Q: What is the target, and where is its site?

A: It is a DUF695 domain-containing protein from Hyphomicrobiales, possibly just one domain of it. The site is mostly helical, with aromatic and charged side chains, bordered by strands and loops.

Q: The target sequence is: MRRKGELSRAAIDHGWPFQVALPTEDERGERLRFDRDAERFCRGLHLSLAPRQHHVCRDDKWWTIYCFAEAEHAERFRKAFDGVPFDPRERGKGRSWMKWEASPKHRGP

The starting binder, a 115-residue nanobody, is: QVQLQESGGGLVQPGGSLRLSCAASGSVSSIRATGWYRQPPGKQREWVATISKSGDLFYADSVKGRFAISRDNAKNTVYLQMNDLKPEDTAVYYCNAKTVSTSSWGQGTQVTVSS

Folding the sequences together gives this model.
């Protein structure tokens, strides 16, 4: 559920569709510090980072999804932090909305 | 945990050069990215340069062409070669290492560019 004043997840996916997953920091304080430093990186490279990030879970691990308005910006961030591309269509549906489900494109070698 | 030790700061004249070093110890295999940030007098900390785990290099516009970040994996050390230094490069320079579960900072090293 969206808090007052926050953009909806759908609005983020529409405006910032190019997304990168990084593993979420375990400690809240460390997570906040990383987010601040990631914002400094994006500001320094003039990257179009969305005003809000979101979280998904896969194999009992949490991931933070950093969202960008331009594909090139997402790729720069991804390379800088060894991130994984995230397709919003890989998010679970209904009550599974926090799950990161694998793309059906390829299932094996 | 990752511990970082910076060195190489000092006083230099405009147009001069310095090389900063950031030696990492501890769980160094967990590092995803290493970078340099700086805090000019009276200003907020700003990003300078990053080297990714795969070796991709990123620079702030203000230092492109003058600064070069590099890594020596055998020594677990990241370097910042700073050339053609200007008074606006005066700052405390901090090394930062990003890991899966944490981010570590060095203590900072002062760089002063003055005639």
């Amino acid at each position: 559920m969206r808090r007052k004043g926050e953009l909806s997840r759908a609005a983020i996916d529409h405006g910032w569709p190019f997304q990168v997953a990084l593993p979420t920091e375990d400690e809240r304080g460390e997570r906040l510090r990383f987010d601040r430093d990631a914002e400094r990186f994006c500001r320094g490279l003039h990257l179009s980072l969305a005003p809000r990030q979101h979280h998904v879970c896969r194999d009992d691990k949490w991931w933070t999804i950093y969202c960008f308005a331009e594909a090139e910006h997402a790729e720069r961030f991804r390379k800088a932090f060894d991130g994984v591309p995230f397709d919003p269509r890989e998010r679970g549906k209904g009550r599974s909305w926090m799950k990161w489900e694998a793309s059906p494109k390829h299932r094996g070698p | 945990q990752v511990q970082l030790q910076e060195s190489g700061g000092g006083l230099v004249q405009p147009g001069g050069s310095l090389r900063l070093s950031c030696a990492a110890s501890g769980s160094v295999s967990s590092i995803r990215a290493t970078g340099w940030y700086r805090q000019p007098p009276g200003k907020q900390r700003e990003w300078v340069a990053t080297i990714s785990k795969s070796g991709d290099l990123f620079y702030a516009d203000s230092v492109k062409g003058r600064f070069a970040i590099s890594r020596d994996n055998a020594k677990n050390t990241v370097y910042l070669q700073m050339n053609d230094l200007k008074p606006e490069d005066t700052a405390v320079y901090y090394c930062n290492a990003k890991t899966v579960s944490t981010s570590s900072w060095g203590q900072g090293t002062q760089v002063t560019v003055s005639s």

How should I read the substitutions?

A: All are in the binder, and each step is compared with the working design, the best so far. Numbering runs sequentially along each chain, not by an antibody scheme. Every structure and every gain, loss or tie is computed rather than measured.

Q: Judge the Ser52→Arg variant in CDR2: does predicted binding drop?

A: Yes, sharply. Ser52 sits against the target's Ala80 and hydrogen-bonds to its Lys79 backbone. With arginine, no reliable complex emerges, perhaps because a long, positive side chain fits poorly so close to a backbone and a lysine.

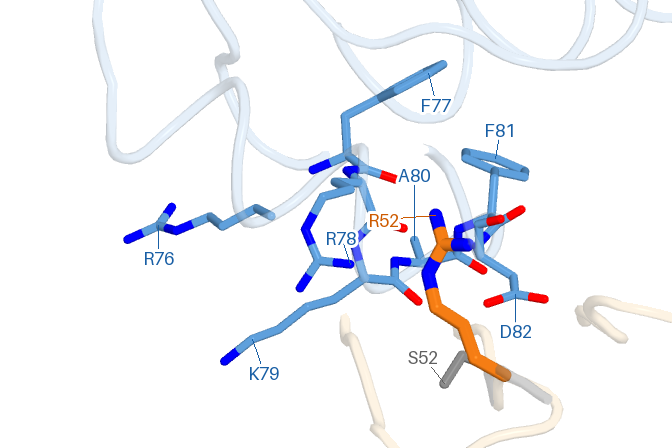
Ser52→Arg laid onto the earlier pose near target Lys79 and Ala80, with the old side chain gray, the new one orange and target residues blue. Dashes in these pictures mark polar contacts in a single prediction; the description keeps to bonds found in a majority of the models.

Q: Ser101→Gly in CDR3: good idea or bad idea?

A: Good idea; predicted affinity rises. Serine only grazes the target's Glu25, Asp26 and Glu30, whereas glycine makes a backbone-to-backbone hydrogen bond with Asp26. Its flexibility may let the loops approach each other. Gly101 joins the working design.

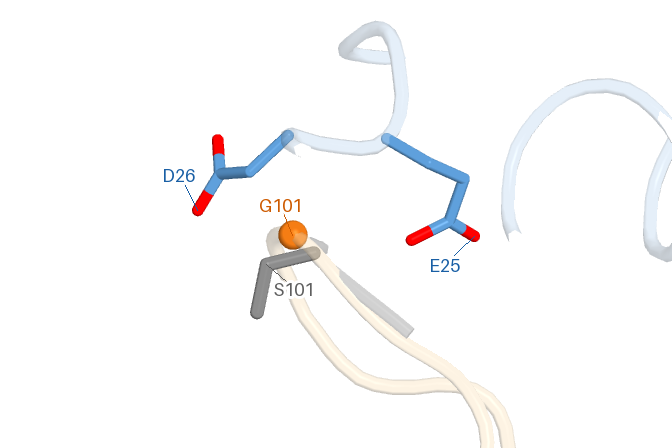
Ser101→Gly beside target Glu25 and Asp26.

Q: Consider Arg32→Val in CDR1. Does it raise, lower or preserve binding?

A: It raises predicted binding. Arginine lies against the target's Pro23 and Asp82 and hydrogen-bonds to the backbone of Phe81 and Asp82. Valine keeps only the Asp82 contact, while binder Thr102 regains a hydrogen bond to target Glu30. A compact side chain may seat the binder better, despite the lost bonds. Val32 is carried forward.

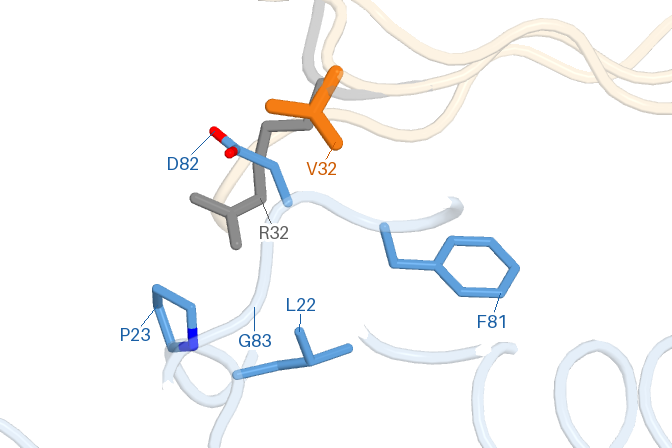
Arg32→Val near target Pro23, Phe81 and Asp82.

Q: Tighter or looser after Val100→Arg in CDR3?

A: Looser, in the prediction. Both side chains rest against the target's Pro23, so the contacts don't explain the loss. Val100 stays.

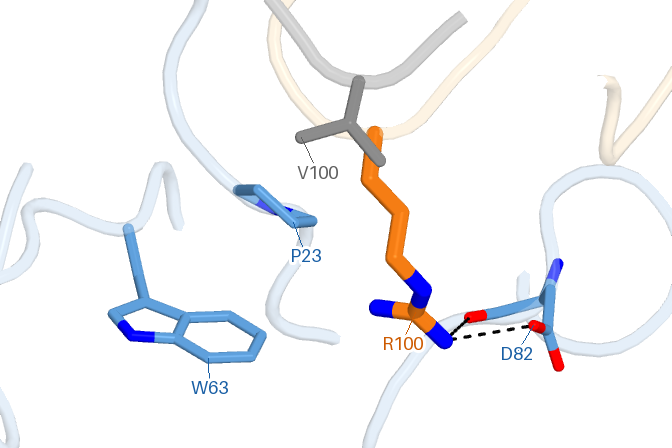
Val100→Arg near target Pro23, Trp63 and Asp82.

Q: Would you expect Phe58→Gly in CDR2 to help the binder engage?

A: No, it should hinder engagement badly. The Phe58 ring nestles among the target's Phe41, Leu45, Arg76, Lys79 and Ala80. Glycine gives no dependable binding arrangement, probably because it leaves this largely nonpolar surface uncovered.

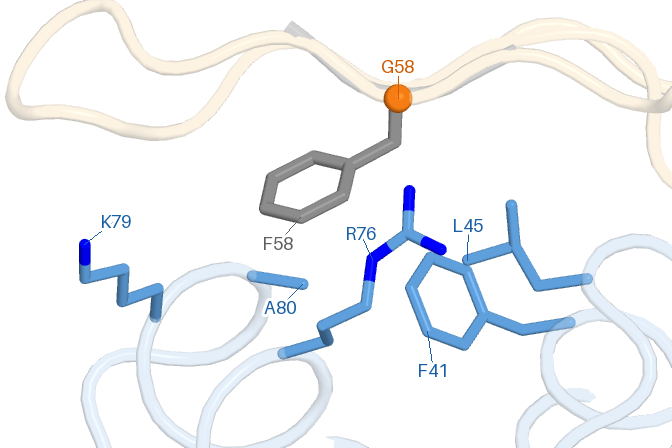
Phe58→Gly laid onto the earlier pose among target Phe41, Leu45, Arg76, Lys79 and Ala80.

Q: Judge Lys98→Met in CDR3: does binding drop?

A: No, predicted binding holds about steady. Lysine forms a salt bridge with the target's Glu25 and contacts Phe34. Methionine gives up the bridge but reaches Phe34, Asp37, Ala38 and Phe81. Binder Tyr37 and Asn96 also gain hydrogen bonds to target Asp37, and binder Thr50 meets target Phe41. These gains may simply offset the lost charge pair. The working design keeps Lys98.

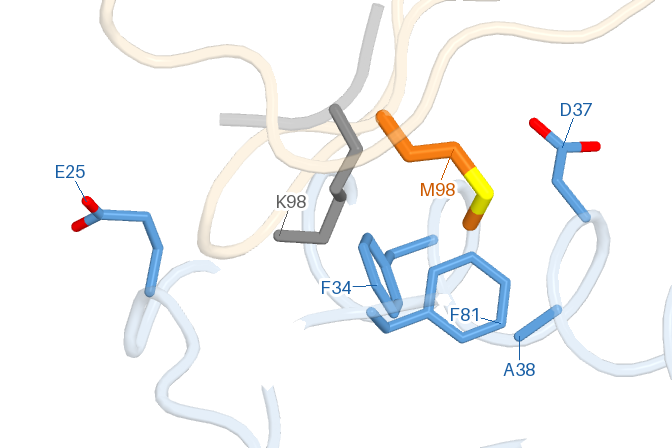
Lys98→Met among target Glu25, Phe34, Asp37, Ala38 and Phe81.

Q: Is Asp56→Phe in CDR2 a good or bad idea?

A: Bad; predicted binding falls steeply. Asp56 only brushes the target's Lys79, yet phenylalanine leaves the binder without a convincing placement. The negative charge may matter near that lysine, or the ring may be too bulky.

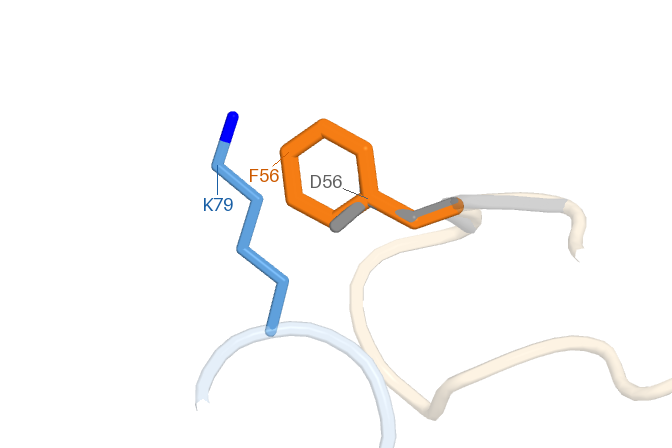
Asp56→Phe laid onto the earlier pose beside target Lys79.

Q: Does Ala33→Ser in CDR1 raise, lower or preserve binding?

A: It greatly lowers predicted binding. Alanine's methyl group touches the target's Phe81, and the serine variant cannot be placed reliably. A hydroxyl may be unwelcome beside that ring in this version of the interface.

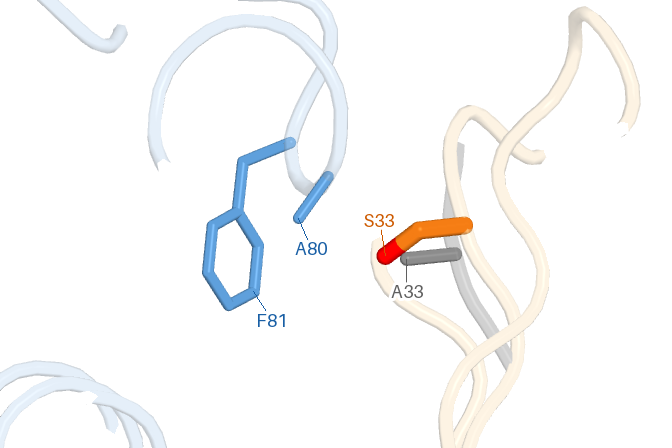
Ala33→Ser beside target Ala80 and Phe81.

Q: Tighter or looser after Thr50→Tyr + Phe58→Glu + Tyr59→Leu + Ser103→Asn?

A: Far looser, as modelled, with no trustworthy complex. In CDR2, Thr50 and Tyr59 lightly touch the target's Phe41 and Leu45, respectively; in CDR3, Ser103 skims its Glu30 and Phe34. Replacing the well-packed Phe58 with a charge is a plausible cause, but this step cannot separate the substitutions.

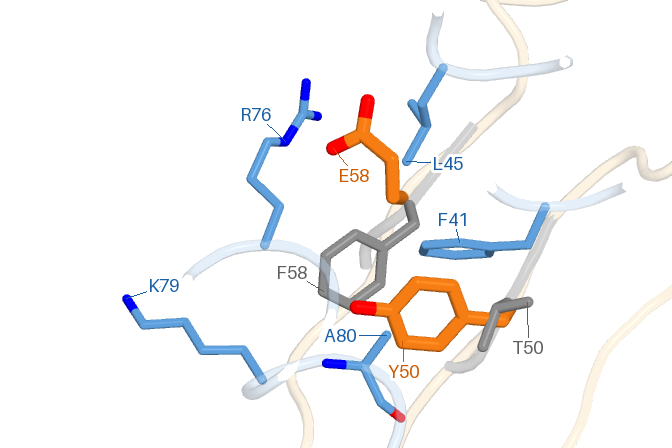
Phe58→Glu and Thr50→Tyr laid onto the earlier pose near target Phe41, Leu45 and Lys79.

Q: Should Gly101→Leu help engagement?

A: No, it is predicted to hinder it severely. Glycine here makes only glancing contact with the target's Glu25, Asp26 and Glu30, and leucine yields no clear docking. Since glycine also beats serine, this spot seems to need flexibility or room.

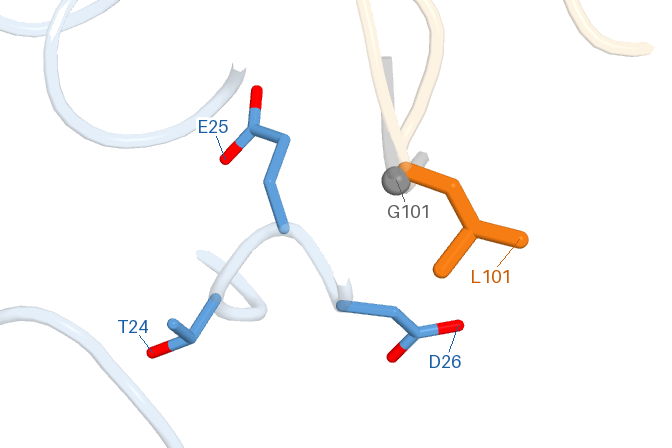
Gly101→Leu laid onto the earlier pose beside target Thr24, Glu25 and Asp26.

Q: Judge Val32→Ala: does binding drop?

A: Yes, the computed drop is large. Valine presses against the target's Asp82, while alanine scarcely reaches Ala80, Phe81 or Asp82. With arginine also behind valine, the position appears to favor an intermediate size.

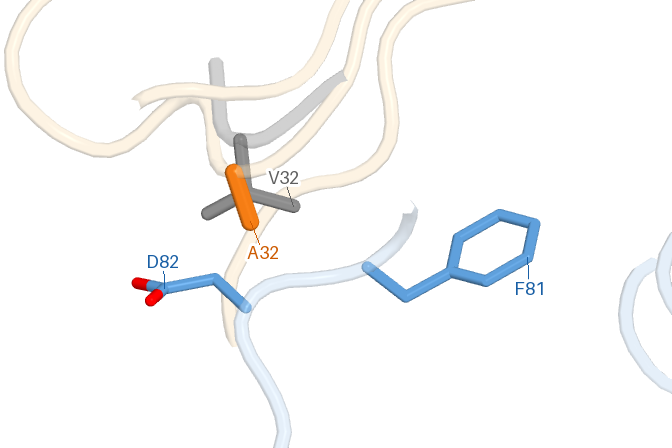
Val32→Ala beside target Phe81 and Asp82.

Q: Val32→Ile + Ala33→Phe + Phe58→Glu + Tyr59→Ser: good idea or bad?

A: Bad; predicted affinity plunges, and no credible complex forms. The CDR1 changes add bulk against the target's Asp82 and Phe81, while the CDR2 changes remove rings near its Phe41 and Leu45. No single substitution can be blamed.

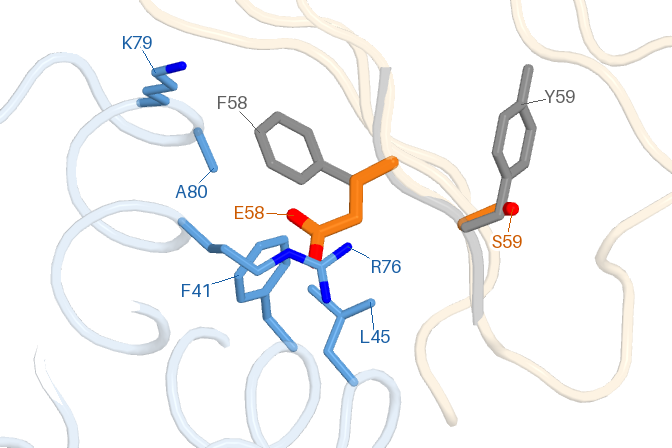
Phe58→Glu and Tyr59→Ser laid onto the earlier pose near target Phe41, Leu45 and Arg76.

Q: Consider Ala33→Val. Is binding raised, lowered or preserved?

A: Much lowered, by prediction. Alanine's contact with the target's Phe81 gives way to an uncertain placement. Valine is nonpolar too, so its extra, branched bulk is the likely difficulty.

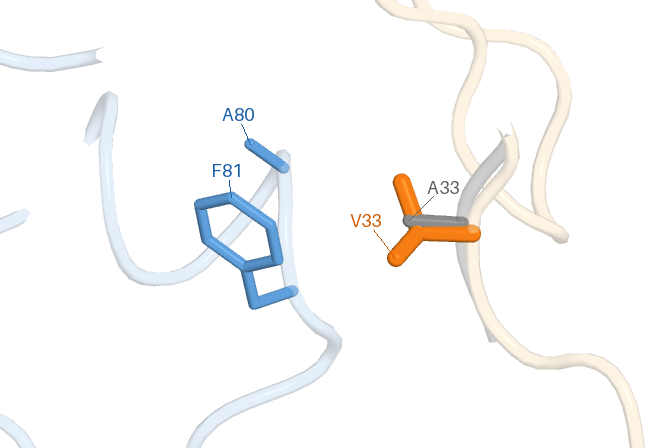
Ala33→Val laid onto the earlier pose beside target Ala80 and Phe81.

Q: Tighter or looser with Ala33→Ile?

A: Far looser in the model, again without a reliable fit. Isoleucine is larger still, which supports the idea that there is little room beside the target's Phe81.

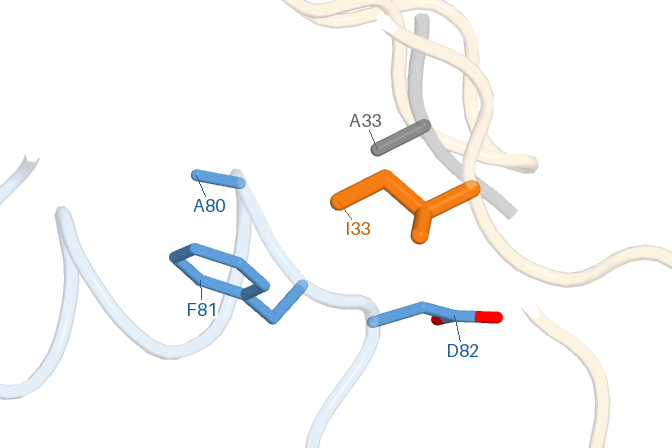
Ala33→Ile near target Ala80, Phe81 and Asp82.

Q: Would you expect Phe58→Leu to help?

A: No, it should weaken engagement greatly. Leucine is hydrophobic, yet gives no firm placement against the target patch around Phe41, Leu45 and Ala80. The ring's breadth and flat shape probably matter as well.

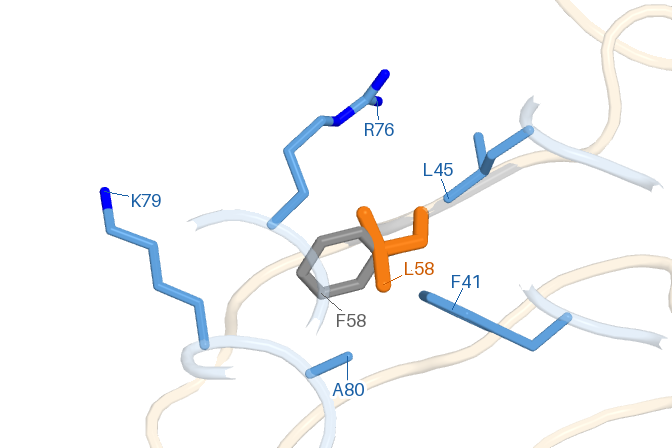
Phe58→Leu laid onto the earlier pose among target Phe41, Leu45, Arg76, Lys79 and Ala80.

Q: Judge Ala33→Gly + Ser52→Val + Tyr59→Trp + Ser103→Glu: does binding drop?

A: Yes, heavily in the prediction, and the complex is unresolved. The set removes the methyl against the target's Phe81, adds bulk by its Ala80 and Leu45, and puts a negative charge near its Glu30. Any of these could contribute.

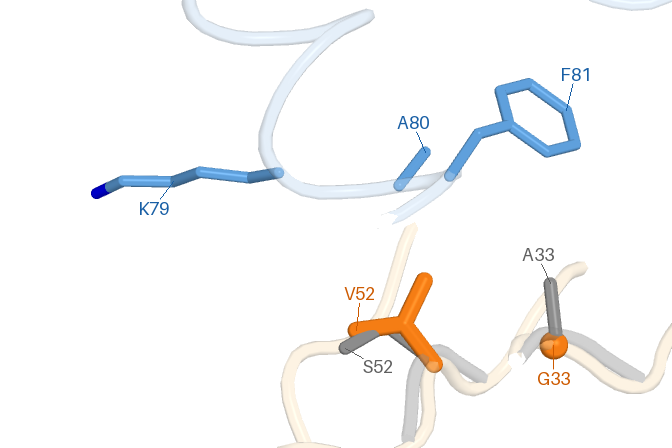
Ser52→Val and Ala33→Gly laid onto the earlier pose near target Lys79, Ala80 and Phe81.

Q: Good idea or bad: Phe58→Lys?

A: Bad; computed binding falls far, with no dependable docking. Lysine lacks the ring that covers the target's Phe41 and Leu45, and its charge may be repelled by the target's Arg76 and Lys79.

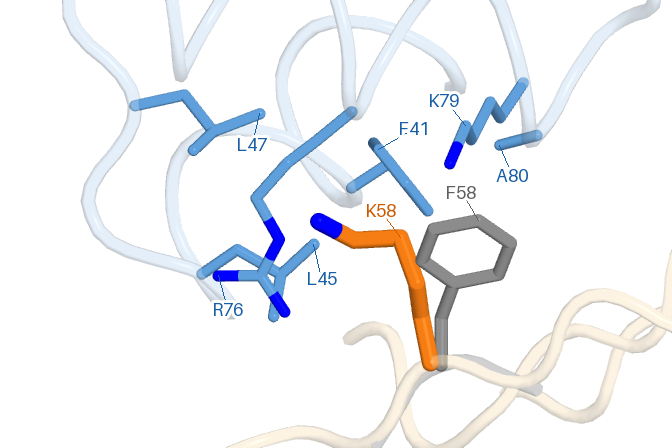
Phe58→Lys laid onto the earlier pose among target Phe41, Leu45, Arg76 and Lys79.

Q: What does Ala33→His do: raise, lower or preserve binding?

A: It lowers predicted binding sharply, leaving the binder's position uncertain. A polar ring presumably cannot fit where alanine's methyl meets the target's Phe81.

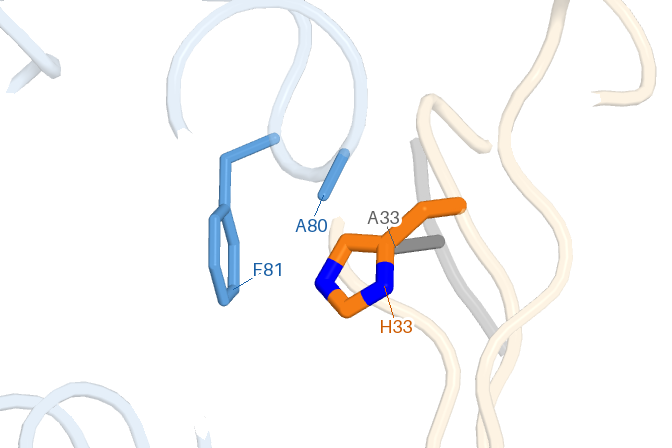
Ala33→His beside target Ala80 and Phe81.

Q: Tighter or looser after Ala33→Ser + Lys98→Met + Val100→Arg + Thr102→Ile?

A: Tighter, as predicted, and all four enter the working design. Ser33 only grazes the target's Ala80 and Phe81. Met98 trades the salt bridge to target Glu25 for a wider fit against Phe34, Asp37 and Phe81, and Arg100 stays against target Pro23. In CDR3, Ile102 gives up threonine's hydrogen bond to target Glu30 and leans on Glu25.

Elsewhere, binder Tyr37 gains a hydrogen bond to the target's Asp37 backbone, and binder Thr50 and Ser103 settle against target Phe41 and Phe34, respectively. Binder Trp47 loses contact with target Arg40.

Alone, Ser33 is far worse, Arg100 worse and Met98 about neutral, so their effects seem to depend on context. Ile102 is never tested alone and cannot be given the credit.

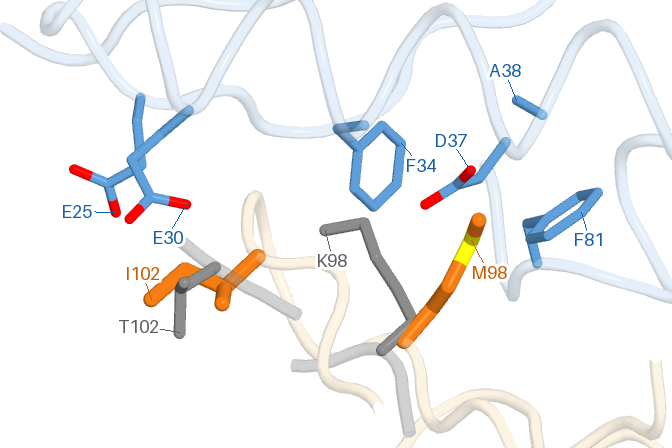
Lys98→Met and Thr102→Ile near target Glu25, Glu30, Phe34, Asp37 and Phe81.

Q: Which design is best overall?

A: That last one, carrying Arg32→Val + Ala33→Ser + Lys98→Met + Val100→Arg + Ser101→Gly + Thr102→Ile. It is predicted to bind far better than the start, though its modelled interface is only moderately certain.

Its sequence is: QVQLQESGGGLVQPGGSLRLSCAASGSVSSIVSTGWYRQPPGKQREWVATISKSGDLFYADSVKGRFAISRDNAKNTVYLQMNDLKPEDTAVYYCNAMTRGISSWGQGTQVTVSS

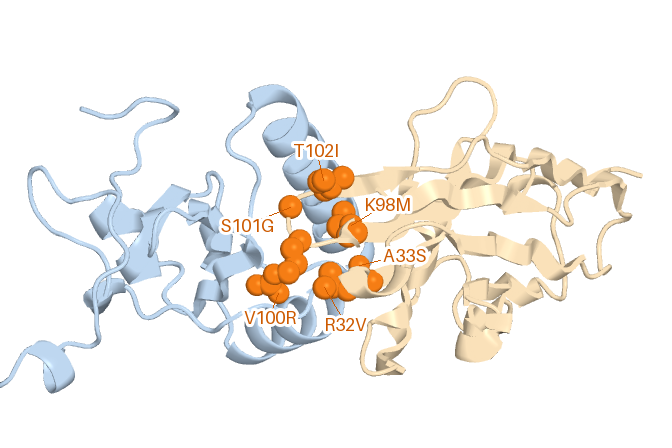
The final complex, with the target pale blue, the binder pale orange and side chains that differ from the start as orange spheres.

Q: What does this target want from a binder?

A: The predictions favor aromatic cover for its helical face. Binder Phe58 lies against target Phe41, Arg76, Lys79 and Ala80, and glycine, leucine and lysine are all poor replacements. The framework, never varied here, adds Trp47 against target Phe41, Gly44 and Leu45, while its Tyr37 and Trp105 hydrogen-bond to target Asp37.

Along target residues 79 to 82, they favor modest side chains on the binder: valine at 32, serine at 52, aspartate at 56 and alanine at 33, where serine succeeds only in the final combination. In CDR3 they favor glycine at 101, whose backbone bonds to target Pro23 in the final model. Met98, against target Phe34 and Phe81, is favored as part of the set with Ser33, Arg100 and Ile102.

They argue against bulk at binder positions 33, 52, 56 and 101, against shrinking Val32, and against losing the ring at 58.